The target was prokineticin 2 from Myotis bats, a small, disulfide-rich secreted protein. The site was a surface of loops and strands, with exposed hydrophobic side chains alongside polar and charged ones. The binder was a nanobody (VHH), numbered sequentially along its chain rather than by an antibody scheme.

Target sequence: ACNDDFQCVGNTCCAVSIWIRGLRLCTPMGRAGDSCHPRSRKVPFFGRRMLHTCPCMPGLACSRAAVNRFVCLARK

Starting nanobody: QVQLQESGGGLVQAGGSLRLSCAASGNFLRHYGTGWYRQAPGKEREFVAGIINSGIYYADSVKGRFTISRDNAKNTVYLQMNSLKPEDTAVYYCAAYDLLTDEWYWGQGTQVTVSS

A model of the two together, with the target as the first chain:
């Protein structure tokens, strides 16, 4: 469990668990092809994240793949 | 919207194994957080196992005994249940969570009964 990104190491961030209410977990940053959220703030975020996923790994961007779908892809 | 159909439930003796499947239609499971919940009679539904992106998560009560996996080509998520105990008896539900809209989608459930 975690409260903010500073409690998470490596390529992780402190995201809100979808599985268990009230829990935040150190969660892997998005790899190529992973689902992402376009409004996710970069690591480290100095506040409390309200999203369930982390930003994409360095070198990747969260790109629109369809009307309601965003994925981590290599920068163009 | 995604539709979910579970299969693979049944009656098994304690110590035995079952493999649950959840086939999805209408959208691709890789776009969702996907997983399994269960509900025993008289109890609240509880988290069992889930996948979101590269992350895999288990409830403490099943860790080491259950394994979740997803086959994107078959648009199916599985729950391999080993070393089953009578307290694992429940209706098991497949679930998908849309990370952009915050909407949950559920299957109808499959009964797992573990006899002592």
């Amino acid at each position: 469990a975690c409260n903010d990104d500073f409690q998470c190491v490596g390529n992780t961030c402190c995201a809100v668990s979808i599985w268990i209410r009230g829990l935040r977990l150190c969660t892997p940053m998005g790899r190529a092809g992973d689902s992402c959220h376009p409004r996710s703030r970069k690591v480290p975020f100095f506040g409390r994240r309200m999203l369930h996923t982390c930003p994409c790994m360095p070198g990747l961007a969260c790109s629109r793949a369809a009307v309601n779908r965003f994925v981590c892809l290599a920068r163009k | 919207q995604v539709q979910l159909q579970e299969s693979g439930g049944g009656l098994v003796q304690a110590g035995g194994s079952l493999r649950l499947s959840c086939a999805a239609s209408g959208n691709f499971l890789r776009h969702y957080g996907t997983g399994w919940y269960r509900q025993a009679p008289g109890k609240e539904r509880e988290f069992v196992a889930g996948i979101i992106n590269s992350g895999i998560y288990y409830a403490d009560s099943v860790k080491g005994r259950f394994t979740i996996s997803r086959d994107n080509a078959k648009n199916t998520v599985y729950l391999q249940m080993n070393s089953l105990k009578p307290e694992d008896t429940a209706v098991y539900y497949c679930a998908a969570y849309d990370l952009l809209t915050d909407e949950w989608y559920w299957g109808q459930g499959t009964q797992v009964t573990v006899s002592s």

All structures and binding effects described here were predicted by a model, and none was measured in an experiment.

At the start, target Trp19 lay against binder Tyr37, Phe47, Ile52, Tyr57 and Trp104, while binder Tyr97 spanned target Ile18 and His52. Binder Asn53 met target Asp34 and Ser35, and binder His31 and Leu100 reached target Arg69. Each step mutated the template, meaning the best design so far.

Step 1 combined G50L and I52L in CDR2 with Y97K in CDR3. Predicted affinity was far lower, and the template stayed. The variant could not be placed reliably, so its contacts were unknown. In the template, Gly50 and Ile52 sat by target Trp19, and Tyr97 hydrogen-bonded to target His52. Crowding the tryptophan and removing the tyrosine ring were both plausible costs.

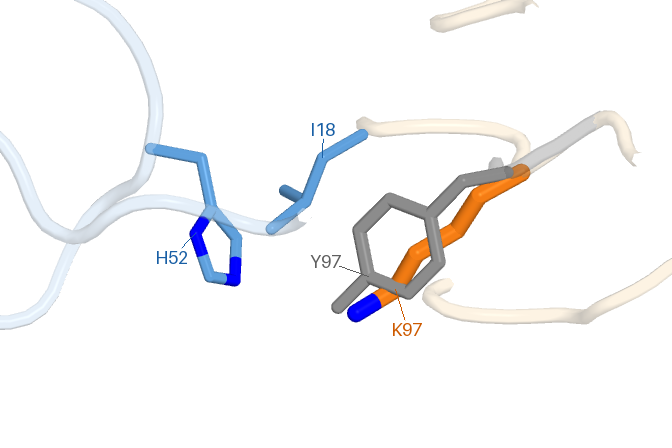
Y97K near target Ile18 and His52, with the variant laid onto the template's pose, the old side chain gray, the new one orange and target residues blue. In every panel, a dashed line is a polar contact in that particular model; a bond that most other predictions lack is treated as absent in the text.

Step 2 made T34G, S54R and L99T, one in each CDR, and computed binding went down. Arg54 formed a salt bridge with target Asp34 but also brought its positive charge close to target Arg31. Thr99 touched target His52 where leucine had met Thr53, and binder His31 lost its hydrogen bond to target Arg69. The new salt bridge apparently did not offset the other changes.

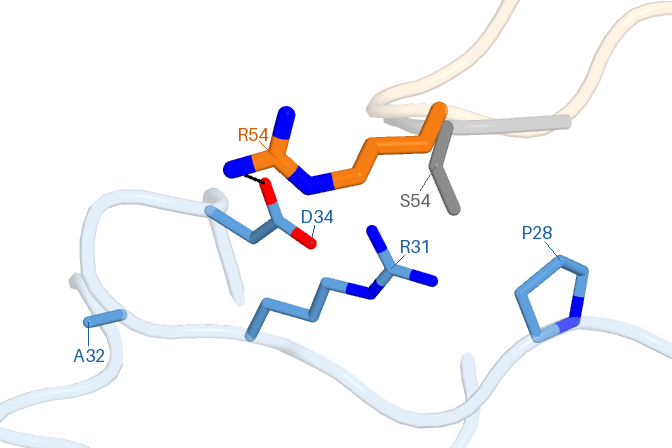
S54R beside target Pro28, Arg31, Ala32 and Asp34.

Step 3 introduced G33A in CDR1 and L99I in CDR3. The variant was predicted to bind more tightly and became the template. The alanine methyl rested on target Ile18 and Trp19, which glycine had only grazed, and Ile99 added target Cys36 while keeping Thr53. Binder Ile52 reached target Ile18 and binder Ser54 hydrogen-bonded to target Arg31, although binder Trp104 left target Trp19. Both mutations plausibly improved the nonpolar fit.

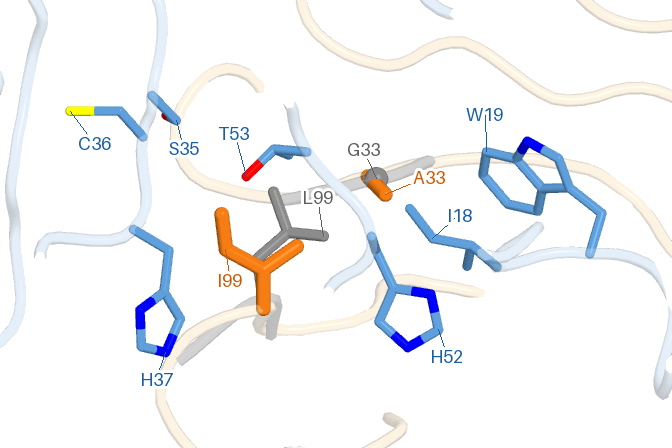
L99I and G33A among target Ile18, Trp19, Cys36 and Thr53.

In step 4, T34L, Y97Q and W104Y sent computed binding sharply down. In CDR3, Gln97 stayed on target Ile18 but lost both the packing and the hydrogen bond to His52, while Tyr104 hydrogen-bonded to the target Ile18 backbone in place of the tryptophan's packing. Framework Tyr37 also lost its bond to the backbone of target Trp19. Reduced aromatic surface probably suited this hydrophobic loop poorly.

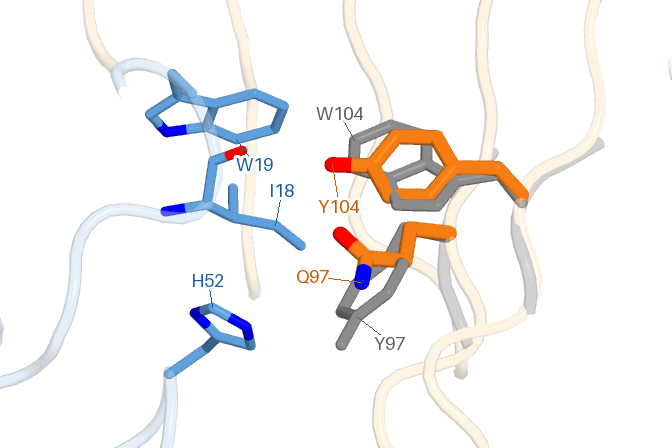
Y97Q and W104Y with target Ile18, Trp19 and His52.

Step 5 paired Y57V in CDR2 with Y97H, and the variant scored below the template. Val57 still met target Trp19 and added Leu25, so it showed no obvious defect. His97 held target Ile18 but no longer engaged His52, suggesting that the smaller, more polar ring could not span the two as tyrosine had.

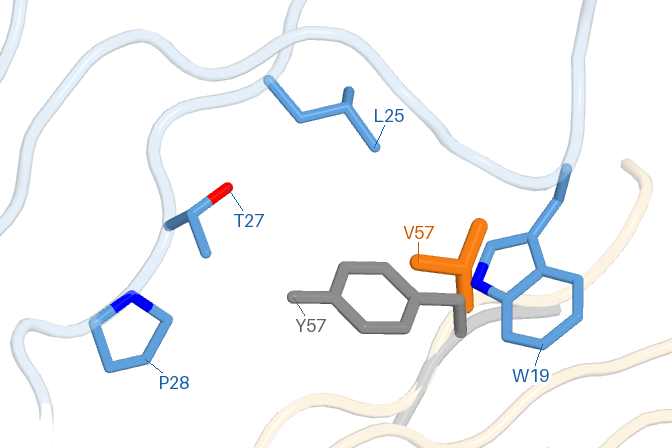
Y57V next to target Trp19, Leu25, Thr27 and Pro28.

Step 6 tried A33S, T34G and L100S, a set computed to be strongly unfavorable. Ser33 lost target Ile18. In CDR3, Leu100 had lain against target His37, Asn68 and Phe70; serine instead touched Arg69 and hydrogen-bonded to the target backbone at Cys36 and Phe70. Binder Tyr97 also lost its bond to target His52. Polar groups must shed water to bond at an interface, so the new bonds may have repaid little of the lost packing.

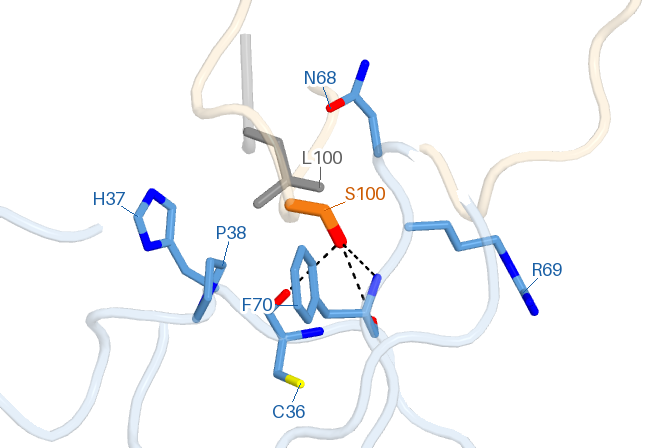
L100S amid target Cys36, His37, Asn68, Arg69 and Phe70.

Step 7 shortened two CDR2 side chains with N53S and Y57A, and predicted affinity was much lower. Ser53 preserved the hydrogen bond to the target Ser35 backbone but not the packing against that residue, and Ala57 hardly reached target Trp19. The bond from binder Ser54 to target Arg31 disappeared too. The smaller residues probably left this part of the interface loosely filled.

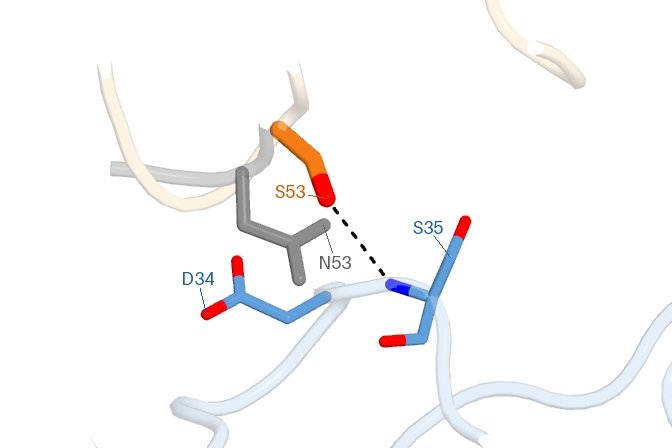
N53S with target Asp34 and Ser35.

With G35S in CDR1 and Y97R, the step 8 variant was predicted to bind more weakly. The binder's new serine gained packing and a hydrogen bond with target Trp19. Arg97 bonded to the target Ile18 backbone but gave up His52, and binder Asn53 stopped packing against target Ser35. Again, a lower result coincided with position 97 leaving the histidine.

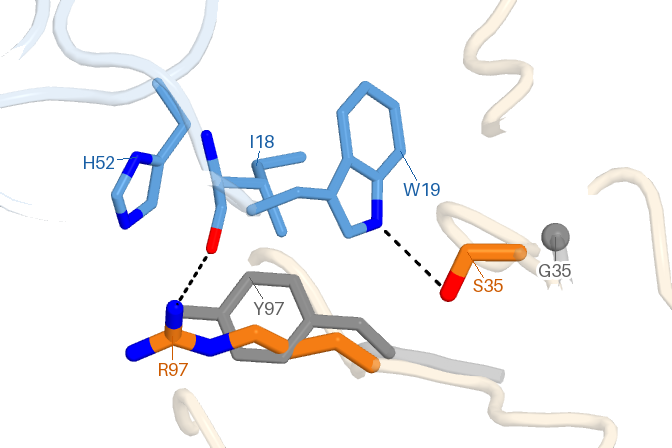
Y97R and G35S near target Ile18, Trp19 and His52.

Step 9 brought in R30T, S54Q and I99M, and computed binding fell. Thr30 in CDR1 removed a positive charge from the vicinity of target Arg69, and Gln54 kept the hydrogen bond to target Arg31 while adding packing. Neither looked harmful. Met99 retained target Thr53 but exchanged Cys36 for Ile18, so the flexible chain may have fitted less well than branched isoleucine.

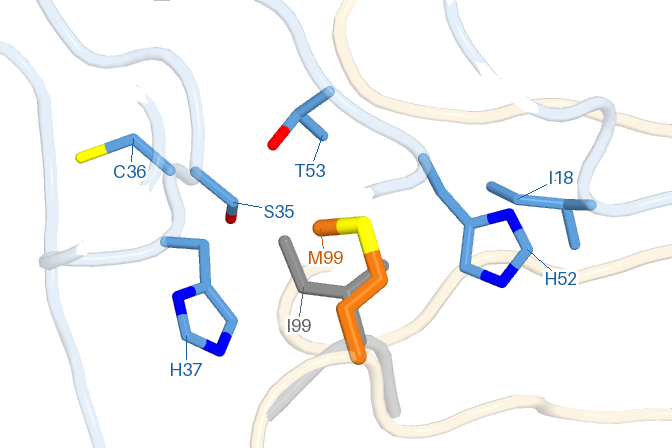
I99M beside target Ile18, Cys36 and Thr53.

Step 10 made H31W in CDR1 and Y97F in CDR3. Predicted affinity was higher, and both mutations were carried forward. Trp31 gave up the histidine's hydrogen bond to target Arg69 but spread its larger ring over Arg69 and Val71. Phe97 kept target Ile18 and His52 without a hydroxyl, suggesting that the ring mattered more than the hydrogen bond. Binder Arg30 no longer sat close to target Arg69 and bonded to target Gly33 and Ser35, while binder Asp98 gained a salt bridge with that arginine. The two mutations' contributions could not be separated.

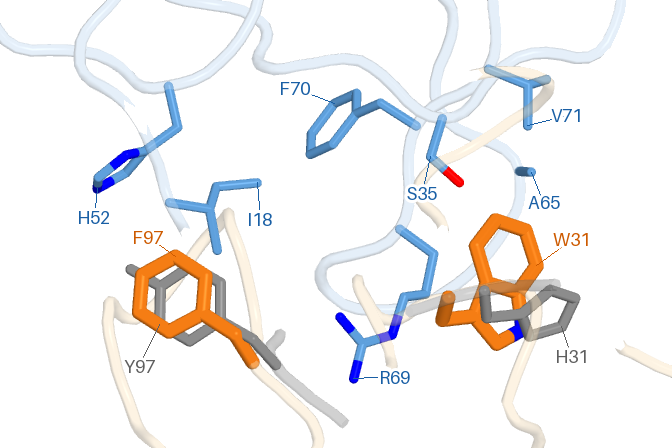
H31W and Y97F with target Ile18, His52, Arg69 and Val71.

Step 11, T34R in CDR1 with D102E in CDR3, scored below the new template. Before and after, position 34 only brushed target Trp19 and position 102 only brushed target His52. Binder Phe28 and Trp31 even gained packing, so the contacts did not explain the decline.

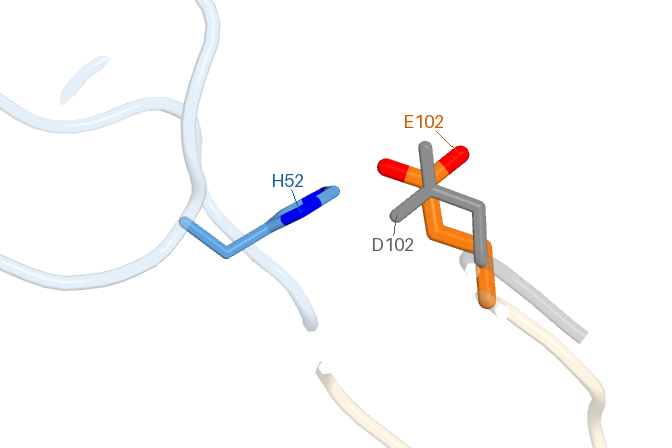
D102E near target His52.

Step 12 tested T34V and I99R, which were computed to be unfavorable. Arg99 hydrogen-bonded to target Ser35 and Thr53 and reached Ile18 and His52, but lost Cys36. The backbone of binder Arg30 also lost its bond to target Ser35. Confining a long, charged side chain where isoleucine had fitted may have cost more than the added contacts returned.

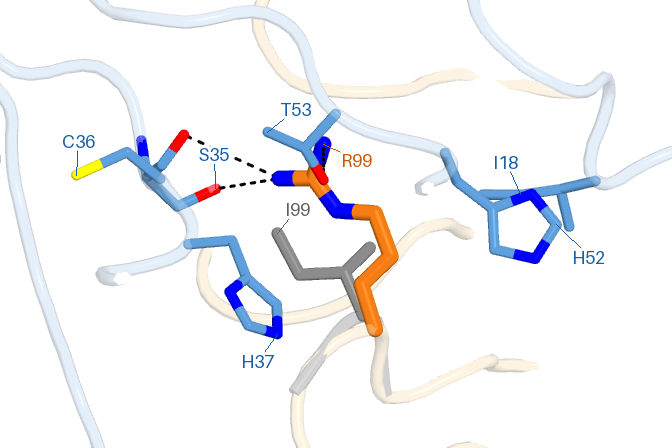
I99R among target Ile18, Ser35, Cys36, His52 and Thr53.

Step 13 combined A33T, F97K and D102I, and the variant was predicted to bind far more weakly. Thr33 kept alanine's partners, and Ile102 had no stable contact. Lys97 retained target Ile18 but not His52. The losses spread, with binder Ile99 leaving target Cys36 and Thr53 and framework Phe47 leaving target Ile20. Either the missing ring or the added bulk at position 33 could have unsettled the fit.

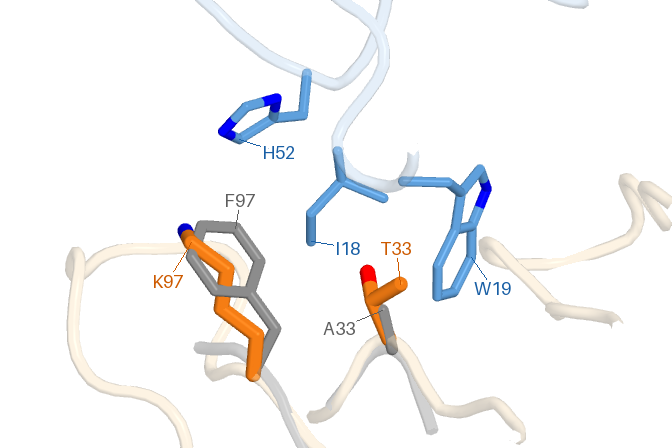
A33T and F97K beside target Ile18, Trp19 and His52.

Step 14 made T34V, G55A and L100I, one in each CDR. Computed binding went up, and this variant became the template. Ile100 met the same target residues as leucine, namely His37, Asn68 and Phe70. Val34 stayed marginal to target Trp19, Ala55 had no persistent partner, and binder Arg30 gained a further hydrogen bond to target Ser35. The contacts explained little, though subtler packing or steadier loops were possible reasons.

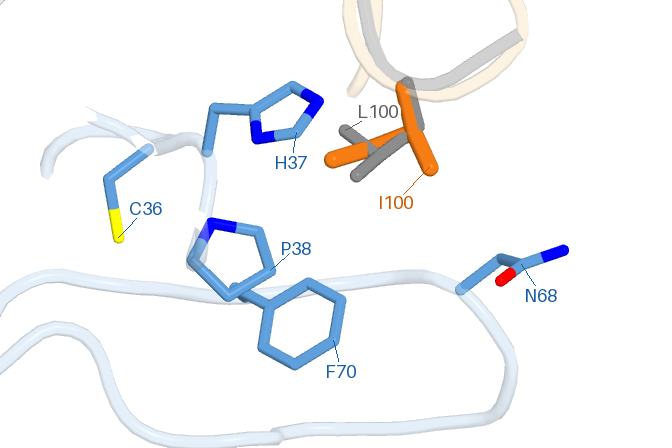
L100I against target His37, Asn68 and Phe70.

Step 15 put I56P in CDR2 together with the reversion I99L, and predicted affinity was lower. Leu99 kept target Thr53 and picked up Ile18 but lost Ser35 and Cys36, while binder Ala33 came off target Ile18. This fitted a preference for isoleucine's shape. Position 56 made no lasting target contact, although proline could have altered the backbone.

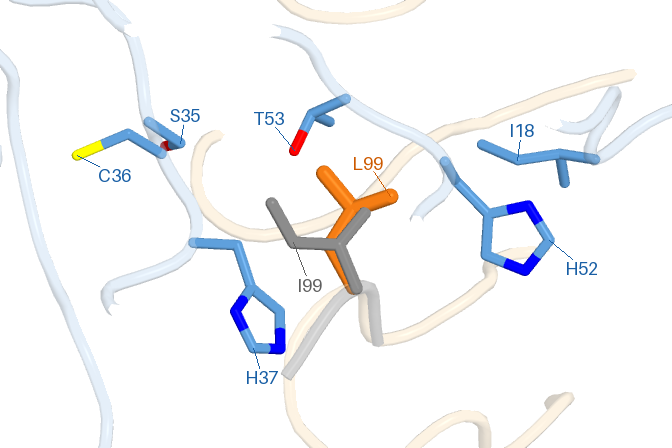
I99L with target Ile18, Ser35, Cys36 and Thr53.

In step 16, G50A, Y57M and W104Y scored far below the template. Ala50 now pressed on target Trp19, while Met57 left it for Ile20 and kept Leu25. Tyr104 added a hydrogen bond to the target Ile18 backbone. However, binder Ala33 and Ile52 both lost target Ile18, and framework Phe47 lost target Ile20, suggesting that the hydrophobic loop was less well seated.

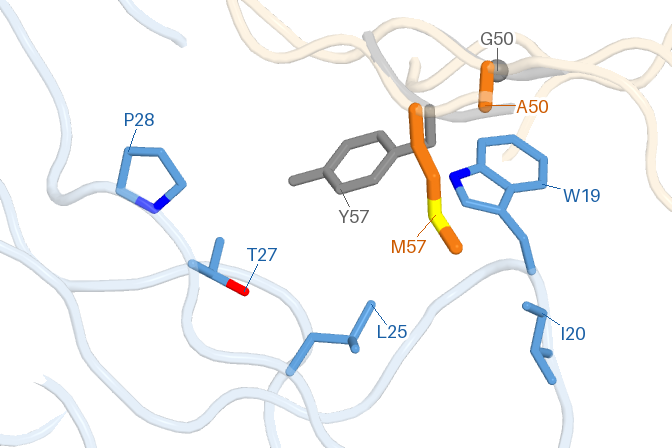
Y57M and G50A near target Trp19, Ile20 and Leu25.

Step 17 changed neighboring CDR3 residues with D98G and I99S, and computed binding dropped steeply. Gly98 could not form the salt bridge to target Arg69, and binder Tyr32 lost its hydrogen bond to the same residue. Ser99 gave up target Ser35, Cys36 and Thr53, merely skimming His37. Losing charge pairing and nonpolar packing together probably accounted for the size of the drop.

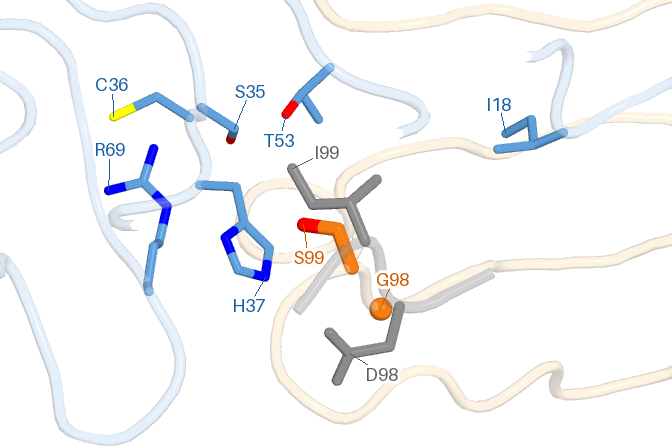
I99S and D98G with target Ser35, Cys36, His37, Thr53 and Arg69.

Step 18 combined the reversion W31H with S54R. Predicted affinity was essentially unchanged, and the template was kept. Binder His31 regained its hydrogen bond to target Arg69 but lacked the contact with Val71. Arg54 formed a salt bridge with target Asp34 and bonded to the target Ala32 backbone, again close to the like charge of target Arg31. Binder Arg30 lost its bonds to target Gly33 and Ser35, so gains and losses appeared to cancel.

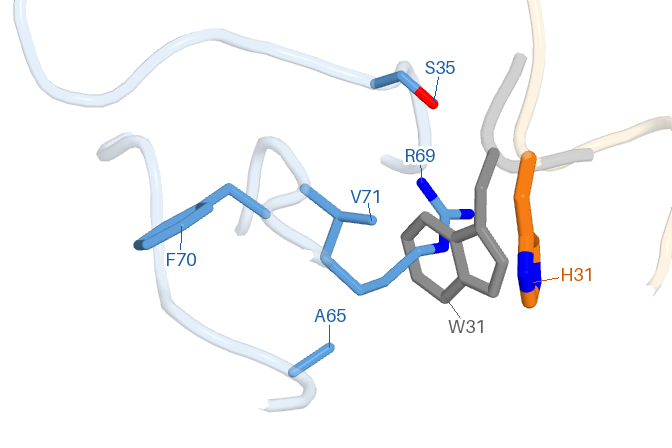
W31H beside target Ser35, Arg69 and Val71.

Step 19 introduced G50M and N53K in CDR2, a pair computed to be highly unfavorable. No dependable complex emerged, leaving only the old contacts as a guide. Methionine may have crowded target Trp19, and lysine may have disrupted the asparagine's fit against target Asp34 and Ser35, despite the nearby negative charge.

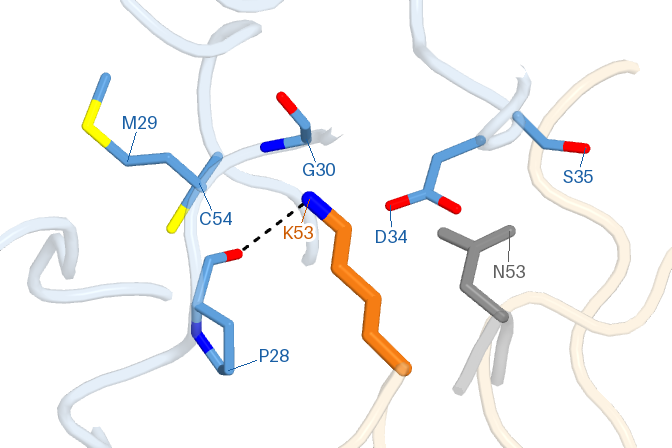
N53K near target Pro28, Asp34 and Ser35.

The best design overall was the template from step 14, carrying H31W, G33A, T34V, G55A, Y97F, L99I and L100I. Its interface was modelled with confidence, and its predicted affinity was far higher than that of the starting nanobody.

Final nanobody: QVQLQESGGGLVQAGGSLRLSCAASGNFLRWYAVGWYRQAPGKEREFVAGIINSAIYYADSVKGRFTISRDNAKNTVYLQMNSLKPEDTAVYYCAAFDIITDEWYWGQGTQVTVSS

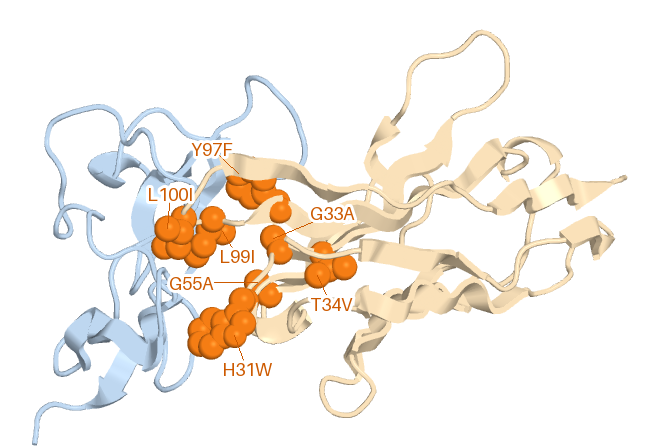
The whole final complex, with the target pale blue, the binder pale orange and side chains that differ from the start shown as orange spheres.

Because mutations always came in groups, the preferences at single positions remained inferences. The predictions favored a hydrophobic, largely aromatic cradle for target Ile18, Trp19 and Ile20, built from binder Tyr37, Phe47, Ile52, Tyr57 and Trp104, with alanine at 33 and glycine at 50. They favored phenylalanine or tyrosine at binder position 97 to span target Ile18 and His52, isoleucine at 99 against target Cys36 and Thr53, and isoleucine or leucine at 100 against target His37, Asn68 and Phe70. In the best model, binder Trp31, Tyr32 and Asp98 offered target Arg69 a ring, a hydrogen bond and an opposite charge, while binder Arg30 and Asn53 hydrogen-bonded to the target loop from Gly33 to Ser35.

The predictions argued against bulk at binder position 50, polar or charged replacements at 97, 99 and 100, and trimming the aromatic residues at 57 and 104. Variants that gained hydrogen bonds while surrendering established packing generally fared worse, so the modelled target rewarded close nonpolar fit first, with polar contacts arranged around it.